Side-chain edits in a nanobody designed against SsgA

The nanobody covered a surface of the Streptomyces sporulation and cell division protein SsgA made up of a short, tryptophan-bearing helix, the loop that follows it, hydrophobic side chains on neighbouring strands and an acidic loop. Nothing was measured in a laboratory: both the structures and the effect of each edit were computed.

Target sequence: MSPVTLEQPTGARLIADDDQELAVTVTLRYSSGDPFAVQLLFPAWISLDGKKVTWTFARALLEEGLDTPAGMGNVHIRPYGPAHTAVEFHSAEGMAMIRFDSVALHHFLRRTYRVTEPGREALGPSLDRGLASLLDGA

Starting nanobody: EVQLVESGGGLVQPGGSLTLSCAASGSTVSSNSMAWYRQAPGKKRELVAGINSRGDTGYADSVKGRFTISRDNAKNSVYLQMNSLRAEDTAVYYCAVLNAVTFRSSHWGQGTLVTVSS

The two are predicted to dock like this:
């Protein structure tokens, strides 16, 4: 059975030093095949070698970060003024920051909940597959 | 060290065309992501177009279909072909190296002025 995938092209601003901003379209993506995660997909031209740039992080982190600063590992999300949300990616080369309209992120998150309800993500994956494989051999 | 020099700006009528050039010295254009920015009076510098080392391009919505970024690795240069120019395209245009990991731009030249006026 094929997973259900949602995509939402969304205007965003890449925030650089000295208040420089890069306007881009970032695709928000969610798949029932990876129900705990969300992805940000960037246009190919942004990457040095043409590979798509994809940031993957917990759906729960996005939900928390819309209301209060939240971070886990390399990804931090926080409110950024009354109408915006910042998503930061931390790496050895530095930090990249993307600013979104909070309404667009709320809308995306609501759509993902119609695909997989919060708290029902764990019903899908590897344990059920592993158990099915074992039982099939009987 | 990369040094970038922009040229080709000038006065042009609405609907006209210009080609901007960005000549690089030091590091090579072929191994970097490069971008054109512009800054109108009283406004922040904004991205106009970008090109990566493979030749993939991207444009600001306001210039899509009118502007084309390109590069010539043999001449270590980046170009911006601007067609169907409008008064709102009036700005100082800057070439820069774009960091593909942090999205920050650097090695700015001094810029070239484009004025679109009747």
């Amino acid at each position: 059975m094929s997973p259900v995938t949602l995509e939402q092209p969304t205007g965003a601003r890449l925030i650089a030093d000295d208040d420089q901003e890069l306007a881009v379209t970032v695709t928000l993506r969610y798949s029932s095949g990876d129900p705990f995660a969300v992805q940000l997909l960037f246009p190919a031209w942004i990457s040095l070698d043409g590979k798509k740039v994809t940031w993957t992080f917990a759906r729960a982190l996005l939900e928390e970060g819309l209301d209060t600063p939240a971070g886990m590992g390399n990804v931090h999300i926080r409110p950024y003024g009354p109408a915006h949300t910042a998503v930061e990616f931390h790496s050895a080369e530095g930090m990249a920051m993307i600013r979104f309209d909070s309404v667009a992120l709320h809308h995306f998150l609501r759509r993902t909940y119609r695909v997989t309800e919060p708290g029902r993500e764990a019903l899908g994956p590897s344990l059920d597959r592993g158990l099915a494989s074992l039982l099939d051999g009987a | 060290e990369v040094q970038l020099v922009e040229s080709g700006g000038g006065l042009v009528q609405p609907g006209g065309s210009l080609t901007l050039s960005c000549a690089a010295s030091g590091s090579t254009v072929s191994s970097n992501s490069m971008a054109w920015y512009r800054q109108a009076p009283g406004k922040k510098r904004e991205l106009v177009a970008g090109i990566n080392s493979r030749g993939d391009t991207g444009y600001a919505d306001s210039v899509k279909g009118r502007f084309t970024i390109s590069r010539d690795n043999a001449k270590n240069s980046v170009y911006l072909q601007m067609n169907s120019l409008r008064a709102e395209d009036t700005a100082v245009y800057y070439c820069a190296v774009l960091n593909a990991v942090t999205f920050r731009s650097s090695h700015w030249g001094q810029g070239t002025l484009v004025t679109v006026s009747s």

Residues were numbered sequentially along each chain, not by an antibody scheme. In the starting model, the binder's CDR2 loop lay against target residues Ala44 to Gly50, with binder Asn52 and Ser53 hydrogen-bonded to their backbone. In CDR3, Phe103 sat among hydrophobic target residues and Arg104 formed a salt bridge with target Asp17. The binder's framework touched target Gln20, Leu22 and Trp45. Each step edited the best binder so far, called the working design.

The first step changed Ala100 to Gly in CDR3 and was predicted to weaken binding. The alanine had rested against target Ser47 and Leu48, whereas the variant could not be placed reliably. Glycine removes a methyl group and loosens the backbone, and either may have mattered. The edit was dropped.

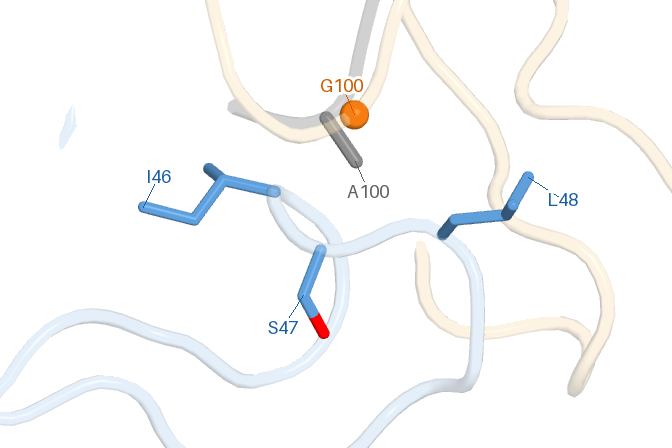
Ala100 to Gly beside target Ile46, Ser47 and Leu48, with the old side chain in gray, the new in orange and target residues in blue. Here and below, any dashes link polar atoms that lie close in one sampled model; the description keeps to bonds found in a majority of the models.

Changing Asp56 to Trp in CDR2 lowered predicted affinity, and aspartate stayed. It had lain against target Trp45. The variant had no dependable modelled position, so crowding of the helix by the large indole ring was only a possible explanation.

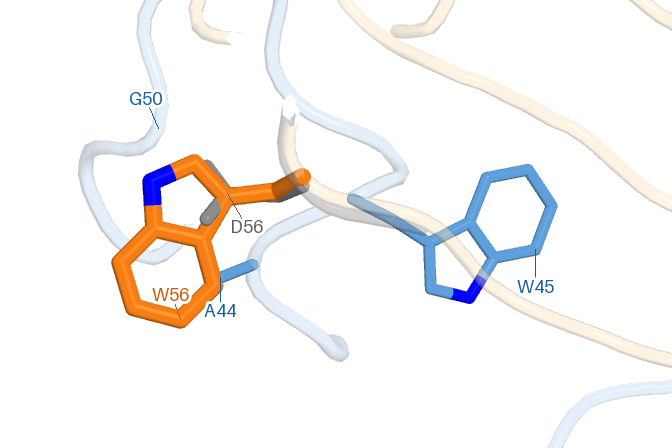
Asp56 to Trp, overlaid on the earlier design's pose, near target Ala44, Trp45 and Gly50.

The edit of Arg54 to Ala in CDR2 was predicted to be advantageous and entered the working design. Arginine had touched target Asp49 and Gly50 without forming a salt bridge, and alanine kept the Asp49 contact. A long, flexible side chain may have cost more to hold in place than it contributed.

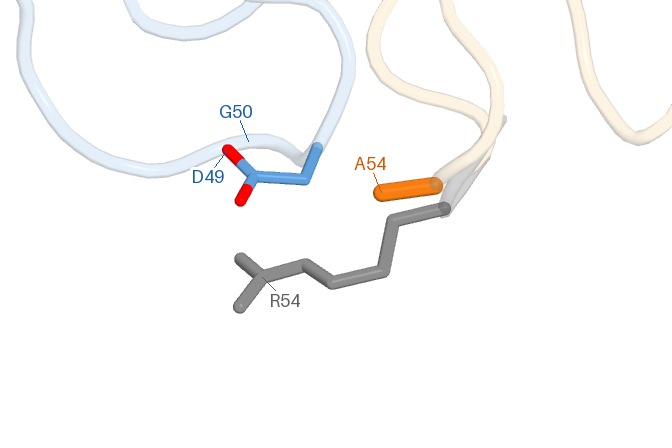
Arg54 to Ala next to target Asp49 and Gly50.

With Leu98 to Phe and Val101 to Phe, both in CDR3, predicted affinity increased. Leu98 had only grazed target Trp45, while Phe98 met target Leu22, Trp45 and Ile46, suggesting that the ring filled this hydrophobic patch better. Position 101 lay against target Glu93 before and after. Both edits were carried forward, their separate contributions unknown.

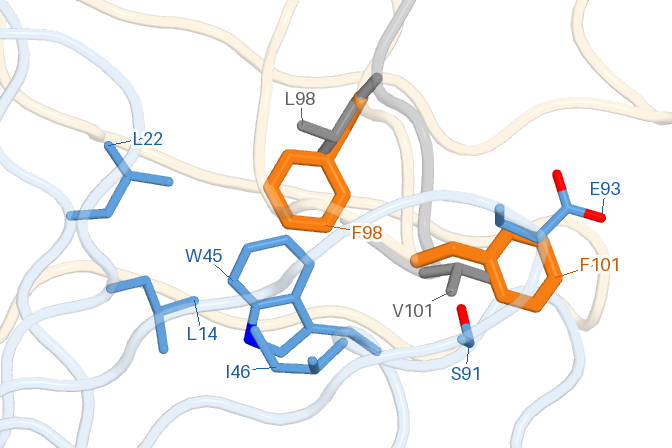
Leu98 to Phe and Val101 to Phe, with target Leu22, Trp45, Ile46 and Glu93.

Pairing Asp56 to Thr with Ala100 to Val was predicted to be damaging, and neither was kept. Threonine preserved the contacts with target Ala44 and Trp45, while valine held target Leu48 and exchanged Ser47 for Ile46. Binder Asn52 gained hydrogen bonds but lost contact with target Leu48, and binder Ser53 lost its backbone-to-backbone bond to that residue. The branched side chains may have shifted CDR2.

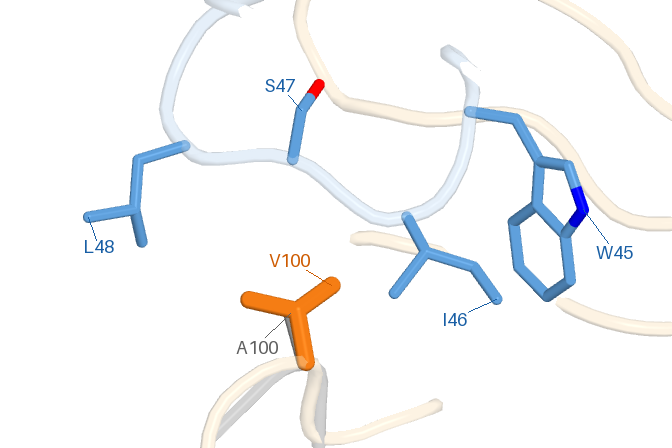
Ala100 to Val against target Trp45, Ile46, Ser47 and Leu48.

After Asp56 to Gly alone, predicted affinity was much lower. Aspartate had contacted target Ala44 and Trp45, but glycine scarcely reached Trp45. Farther away, binder Lys44 and Arg45 lost contacts with target Asp19, although CDR3 gained some elsewhere. A side chain at position 56 appeared to help seat the binder on the helix, and the edit was discarded.

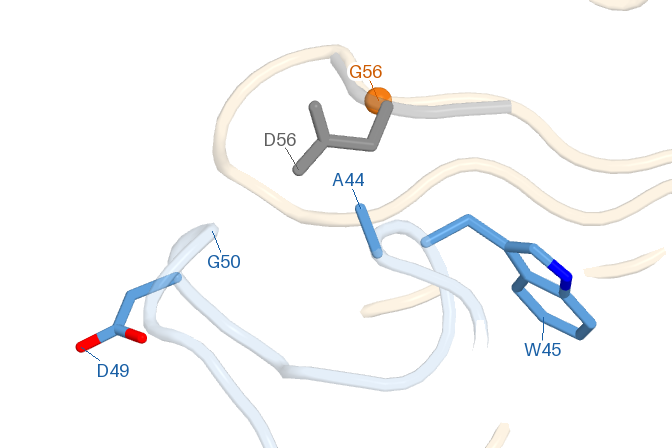
Asp56 to Gly near target Ala44, Trp45, Asp49 and Gly50.

The next step combined Asn52 to Gly with Phe98 to Val and was predicted to weaken binding greatly. Asn52 had hydrogen-bonded to the backbone of target Ala44 and Ser47, and Phe98 had covered the patch around target Trp45. Glycine cannot supply side-chain bonds and valine has less reach, so either loss was a plausible cause. No reliable complex emerged, and the working design stood.

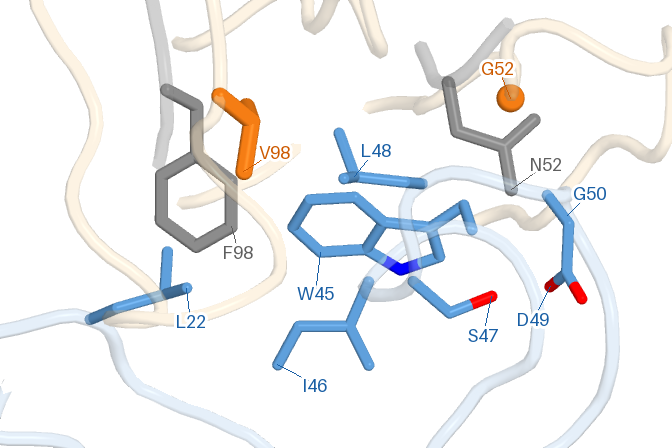
Asn52 to Gly and Phe98 to Val, with target Leu22 and Trp45 to Gly50.

Gly58 to Tyr in CDR2, made with Thr102 to His in CDR3, sharply decreased predicted affinity and was rejected. Gly58 had made marginal contact with target Trp45, and Thr102 had sat against target Gly94. Both replacements added bulk, but the variant's placement was too uncertain to show whether either ring clashed.

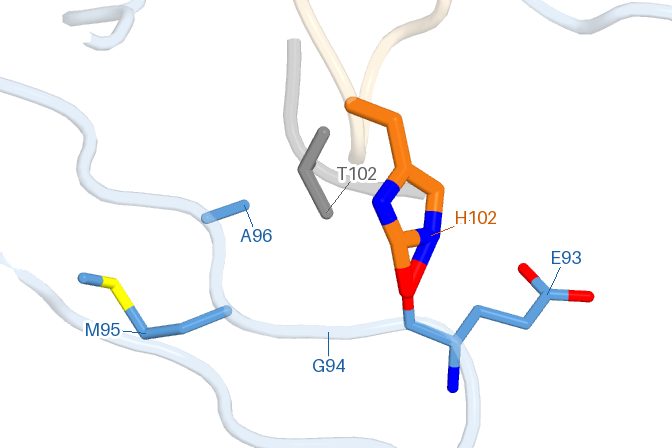
Thr102 to His alongside target Glu93, Gly94, Met95 and Ala96.

Together, Ser53 to Thr and Ala100 to Pro were predicted to strengthen binding, and both were adopted. Threonine retained serine's hydrogen bonds to target Leu48 and also packed against it. Proline kept alanine's contacts with target Ser47 and Leu48. Binder Asn52 gained a hydrogen bond to target Ser47, and binder Phe103 reached target Phe42. Proline may have stiffened CDR3 usefully, consistent with the earlier glycine result, though neither edit was tested alone.

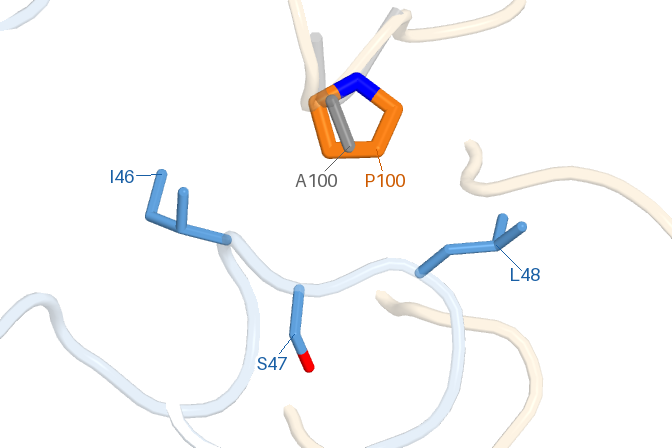
Ala100 to Pro beside target Ile46, Ser47 and Leu48.

When Phe101 to Leu was combined with Thr102 to Ile, predicted affinity decreased. Leucine still touched target Glu93, and isoleucine added Glu93 to the existing contact with target Gly94. Further contacts appeared elsewhere, so the modelled interface did not explain the decline. Phe101 and Thr102 remained.

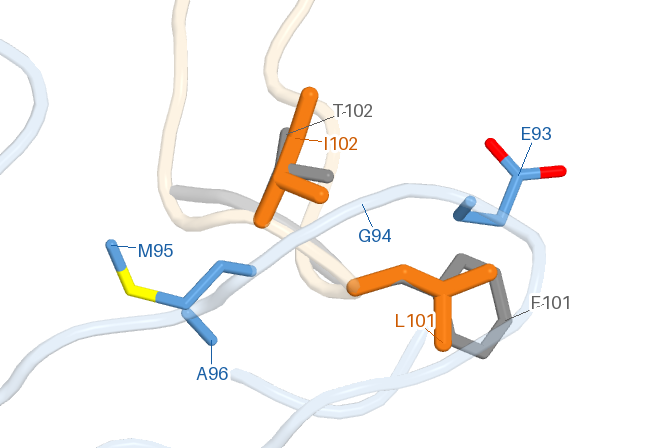
Phe101 to Leu and Thr102 to Ile along target Glu93 to Ala96.

The pair Asn52 to Lys and Thr102 to Tyr was predicted to be severely damaging and was set aside. Asparagine's short amide, which both donates and accepts hydrogen bonds, had engaged target Ala44 and Ser47. A long, charged lysine probably could not copy that arrangement, although tyrosine near target Gly94 may also have interfered. There was no trustworthy pose to distinguish these possibilities.

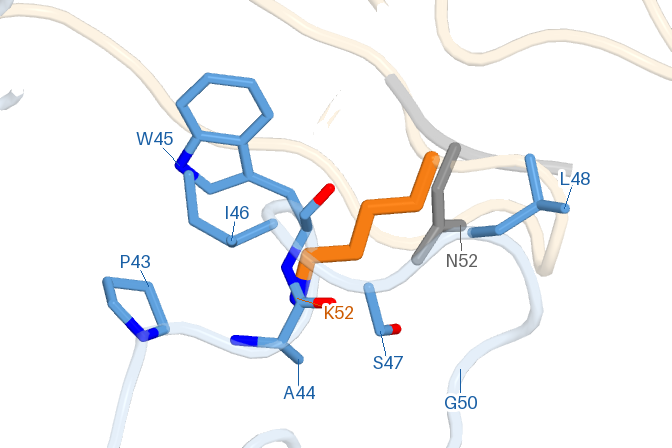
Asn52 to Lys, overlaid on the earlier design's pose, among target Ala44, Trp45, Ser47 and Leu48.

Gly58 to Tyr with Arg104 to Ile left predicted affinity far lower, and neither edit was retained. Tyrosine reached target Leu22 and Trp45, where glycine had made little contact. Isoleucine touched target Asp17 but gave up arginine's hydrogen bond to the backbone of target Ala16. Binder Asn52, Phe98 and Phe103 also lost contacts. Removing a positive charge beside the acidic loop, or wedging a ring against the helix, could have been responsible.

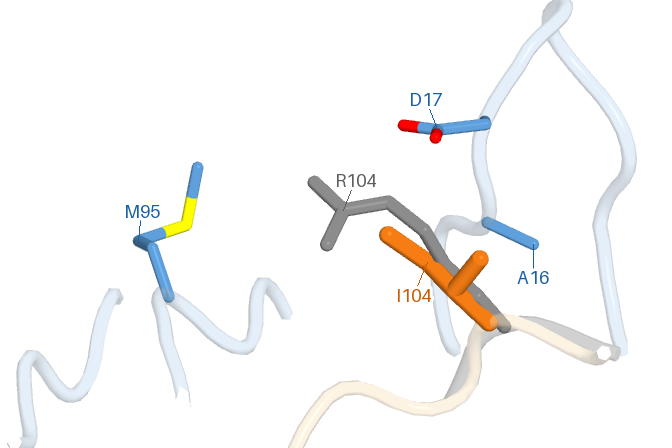
Arg104 to Ile with target Ala16, Asp17 and Met95.

A step joining Asp56 to Asn and Phe98 to Leu was predicted to weaken binding and was not carried forward. Asparagine matched aspartate's contacts with target Ala44 and Trp45. Leucine, however, lost target Ile46 and only brushed Leu22 and Trp45, while binder Asn52 and Phe103 also shed contacts. Poorer filling at position 98 seemed the likelier cause.

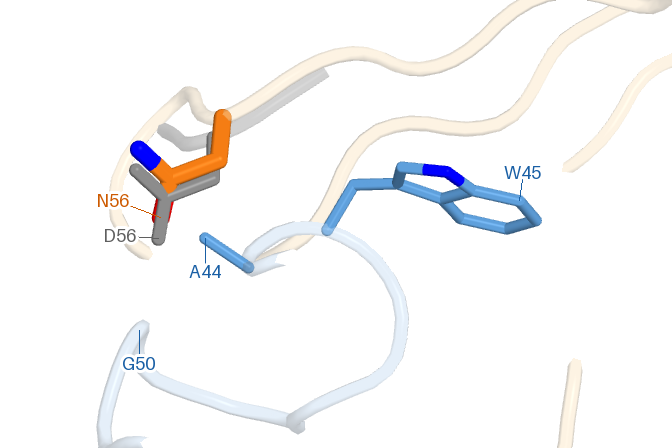
Asp56 to Asn near target Ala44, Trp45 and Gly50.

With Gly58 to Glu and Phe98 to Leu, predicted affinity decreased steeply, leaving the working design unchanged. The edits put a charge where glycine had skimmed target Trp45 and removed an aromatic ring from the same hydrophobic patch. Both could have been unfavorable, but the variant yielded no convincing complex to inspect.

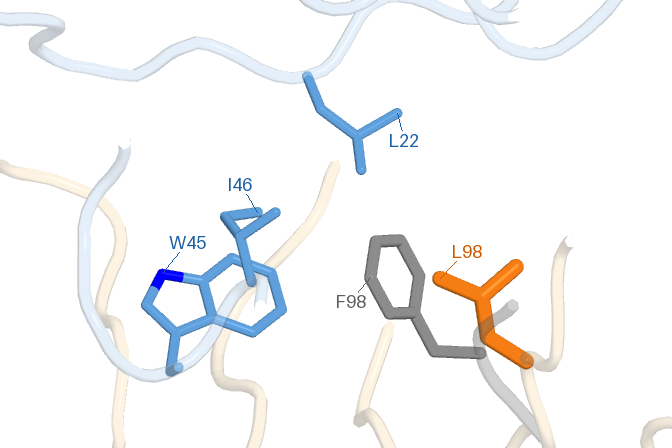
Phe98 to Leu, overlaid on the earlier design's pose, facing target Leu22, Trp45 and Ile46.

Asp56 to Gln plus Phe98 to Trp was predicted to be damaging and was dropped. Glutamine kept target Trp45 but lost Ala44, and tryptophan kept target Ile46 but lost Leu22 and Trp45. Hydrogen bonds from binder Asn52 and Arg104 were also lost. Both larger residues touched less of the target, suggesting that shape mattered more than bulk.

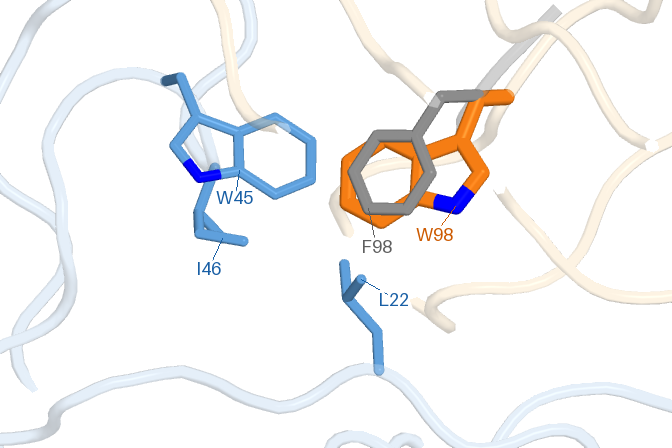
Phe98 to Trp facing target Leu22, Trp45 and Ile46.

Changing Thr53 to Trp and Phe103 to Tyr was predicted to weaken binding greatly, and the pair was discarded. Thr53 had fitted against target Leu48, and Phe103 among target Leu14, Phe42, Trp55, Ala96 and Met97. The indole may have been too large, or the tyrosine hydroxyl ill suited to nonpolar surroundings. The variant's position on the target remained unresolved.

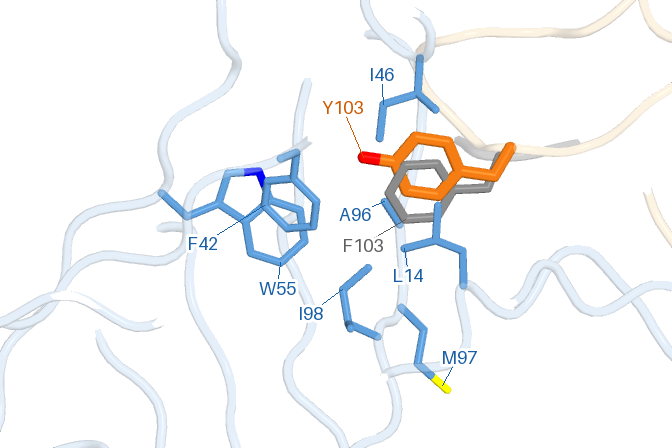
Phe103 to Tyr among target Leu14, Phe42, Trp55, Ala96 and Met97.

Combining Asp56 to Asn with Phe103 to Leu increased predicted affinity, and both joined the working design. Asn56 stayed against target Ala44 and Trp45. Leu103 touched only target Ile46 and Ala96, a smaller footprint than the ring's. Binder Arg104 left target Ala16, gaining contact with Leu14 and a salt bridge with Asp18. Binder Gln39 bonded to target Asp19, while binder Asn52 lost a bond to target Ser47. The binder may have settled better against the acidic loop, but neither edit could be credited alone.

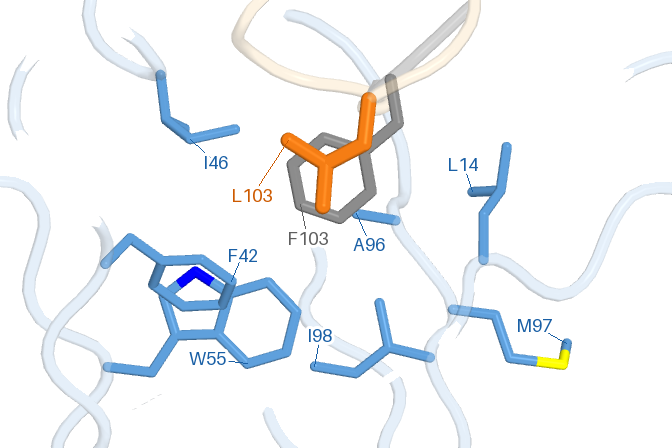
Phe103 to Leu among target Leu14, Phe42, Ile46, Trp55 and Ala96.

The single edit Arg104 to Asp was predicted to be strongly damaging and was rejected. Arginine had formed salt bridges with target Asp17 and Asp18 and lain against Leu14 and Gln20. Although the variant could not be positioned with confidence, reversing the charge probably replaced attraction with repulsion.

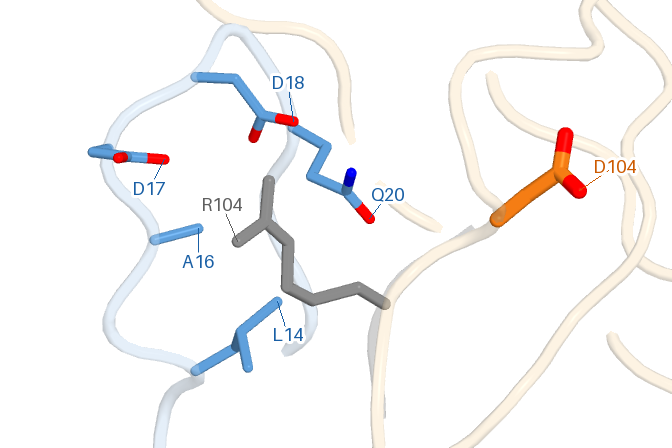
Arg104 to Asp, overlaid on the earlier design's pose, near target Leu14, Asp17, Asp18 and Gln20.

The best design overall carried Ser53 to Thr, Arg54 to Ala, Asp56 to Asn, Leu98 to Phe, Ala100 to Pro, Val101 to Phe and Phe103 to Leu. Its predicted affinity was far higher than that of the starting nanobody, and its interface was modelled with confidence.

Final nanobody: EVQLVESGGGLVQPGGSLTLSCAASGSTVSSNSMAWYRQAPGKKRELVAGINTAGNTGYADSVKGRFTISRDNAKNSVYLQMNSLRAEDTAVYYCAVFNPFTLRSSHWGQGTLVTVSS

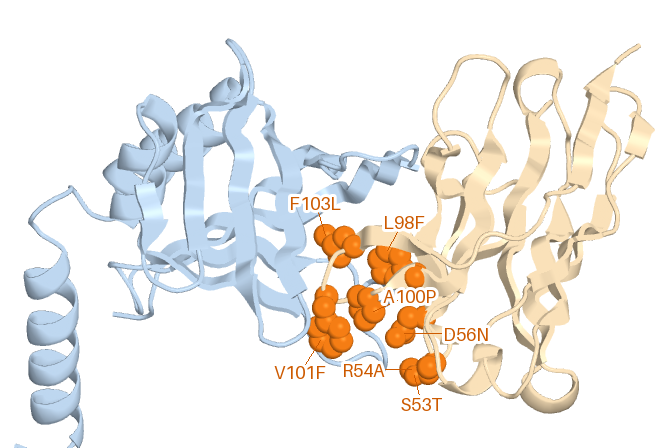
The whole final complex, with the target in pale blue, the binder in pale orange and side chains that differ from the start as orange spheres.

Against the target's helix and the following loop, the predictions favored a binder with compact hydrogen-bonding residues, Asn52 and Thr53, a small Ala54, and Asp or Asn at position 56. They favored Phe98 on the hydrophobic patch of target Leu22, Trp45 and Ile46, and a rigid Pro100 beside target Leu48. Further along CDR3, the preferred design placed Phe101 and Thr102 against target Glu93 to Met95, a nonpolar Leu103 against target Ile46 and Ala96, and a positive Arg104 at the acidic loop, supported by framework hydrogen bonds to target Asp19 and Glu21.

The clearest things to avoid, each predicted from a single edit, were aspartate at binder position 104, glycine or tryptophan at 56, and glycine at 100. The predictions also disfavored replacing Asn52, enlarging Gly58 or Thr102, making Phe98 smaller or larger, and introducing Trp53 or Tyr103. Those cautions, like most of the favored substitutions, came from paired edits and were less certain for any one position.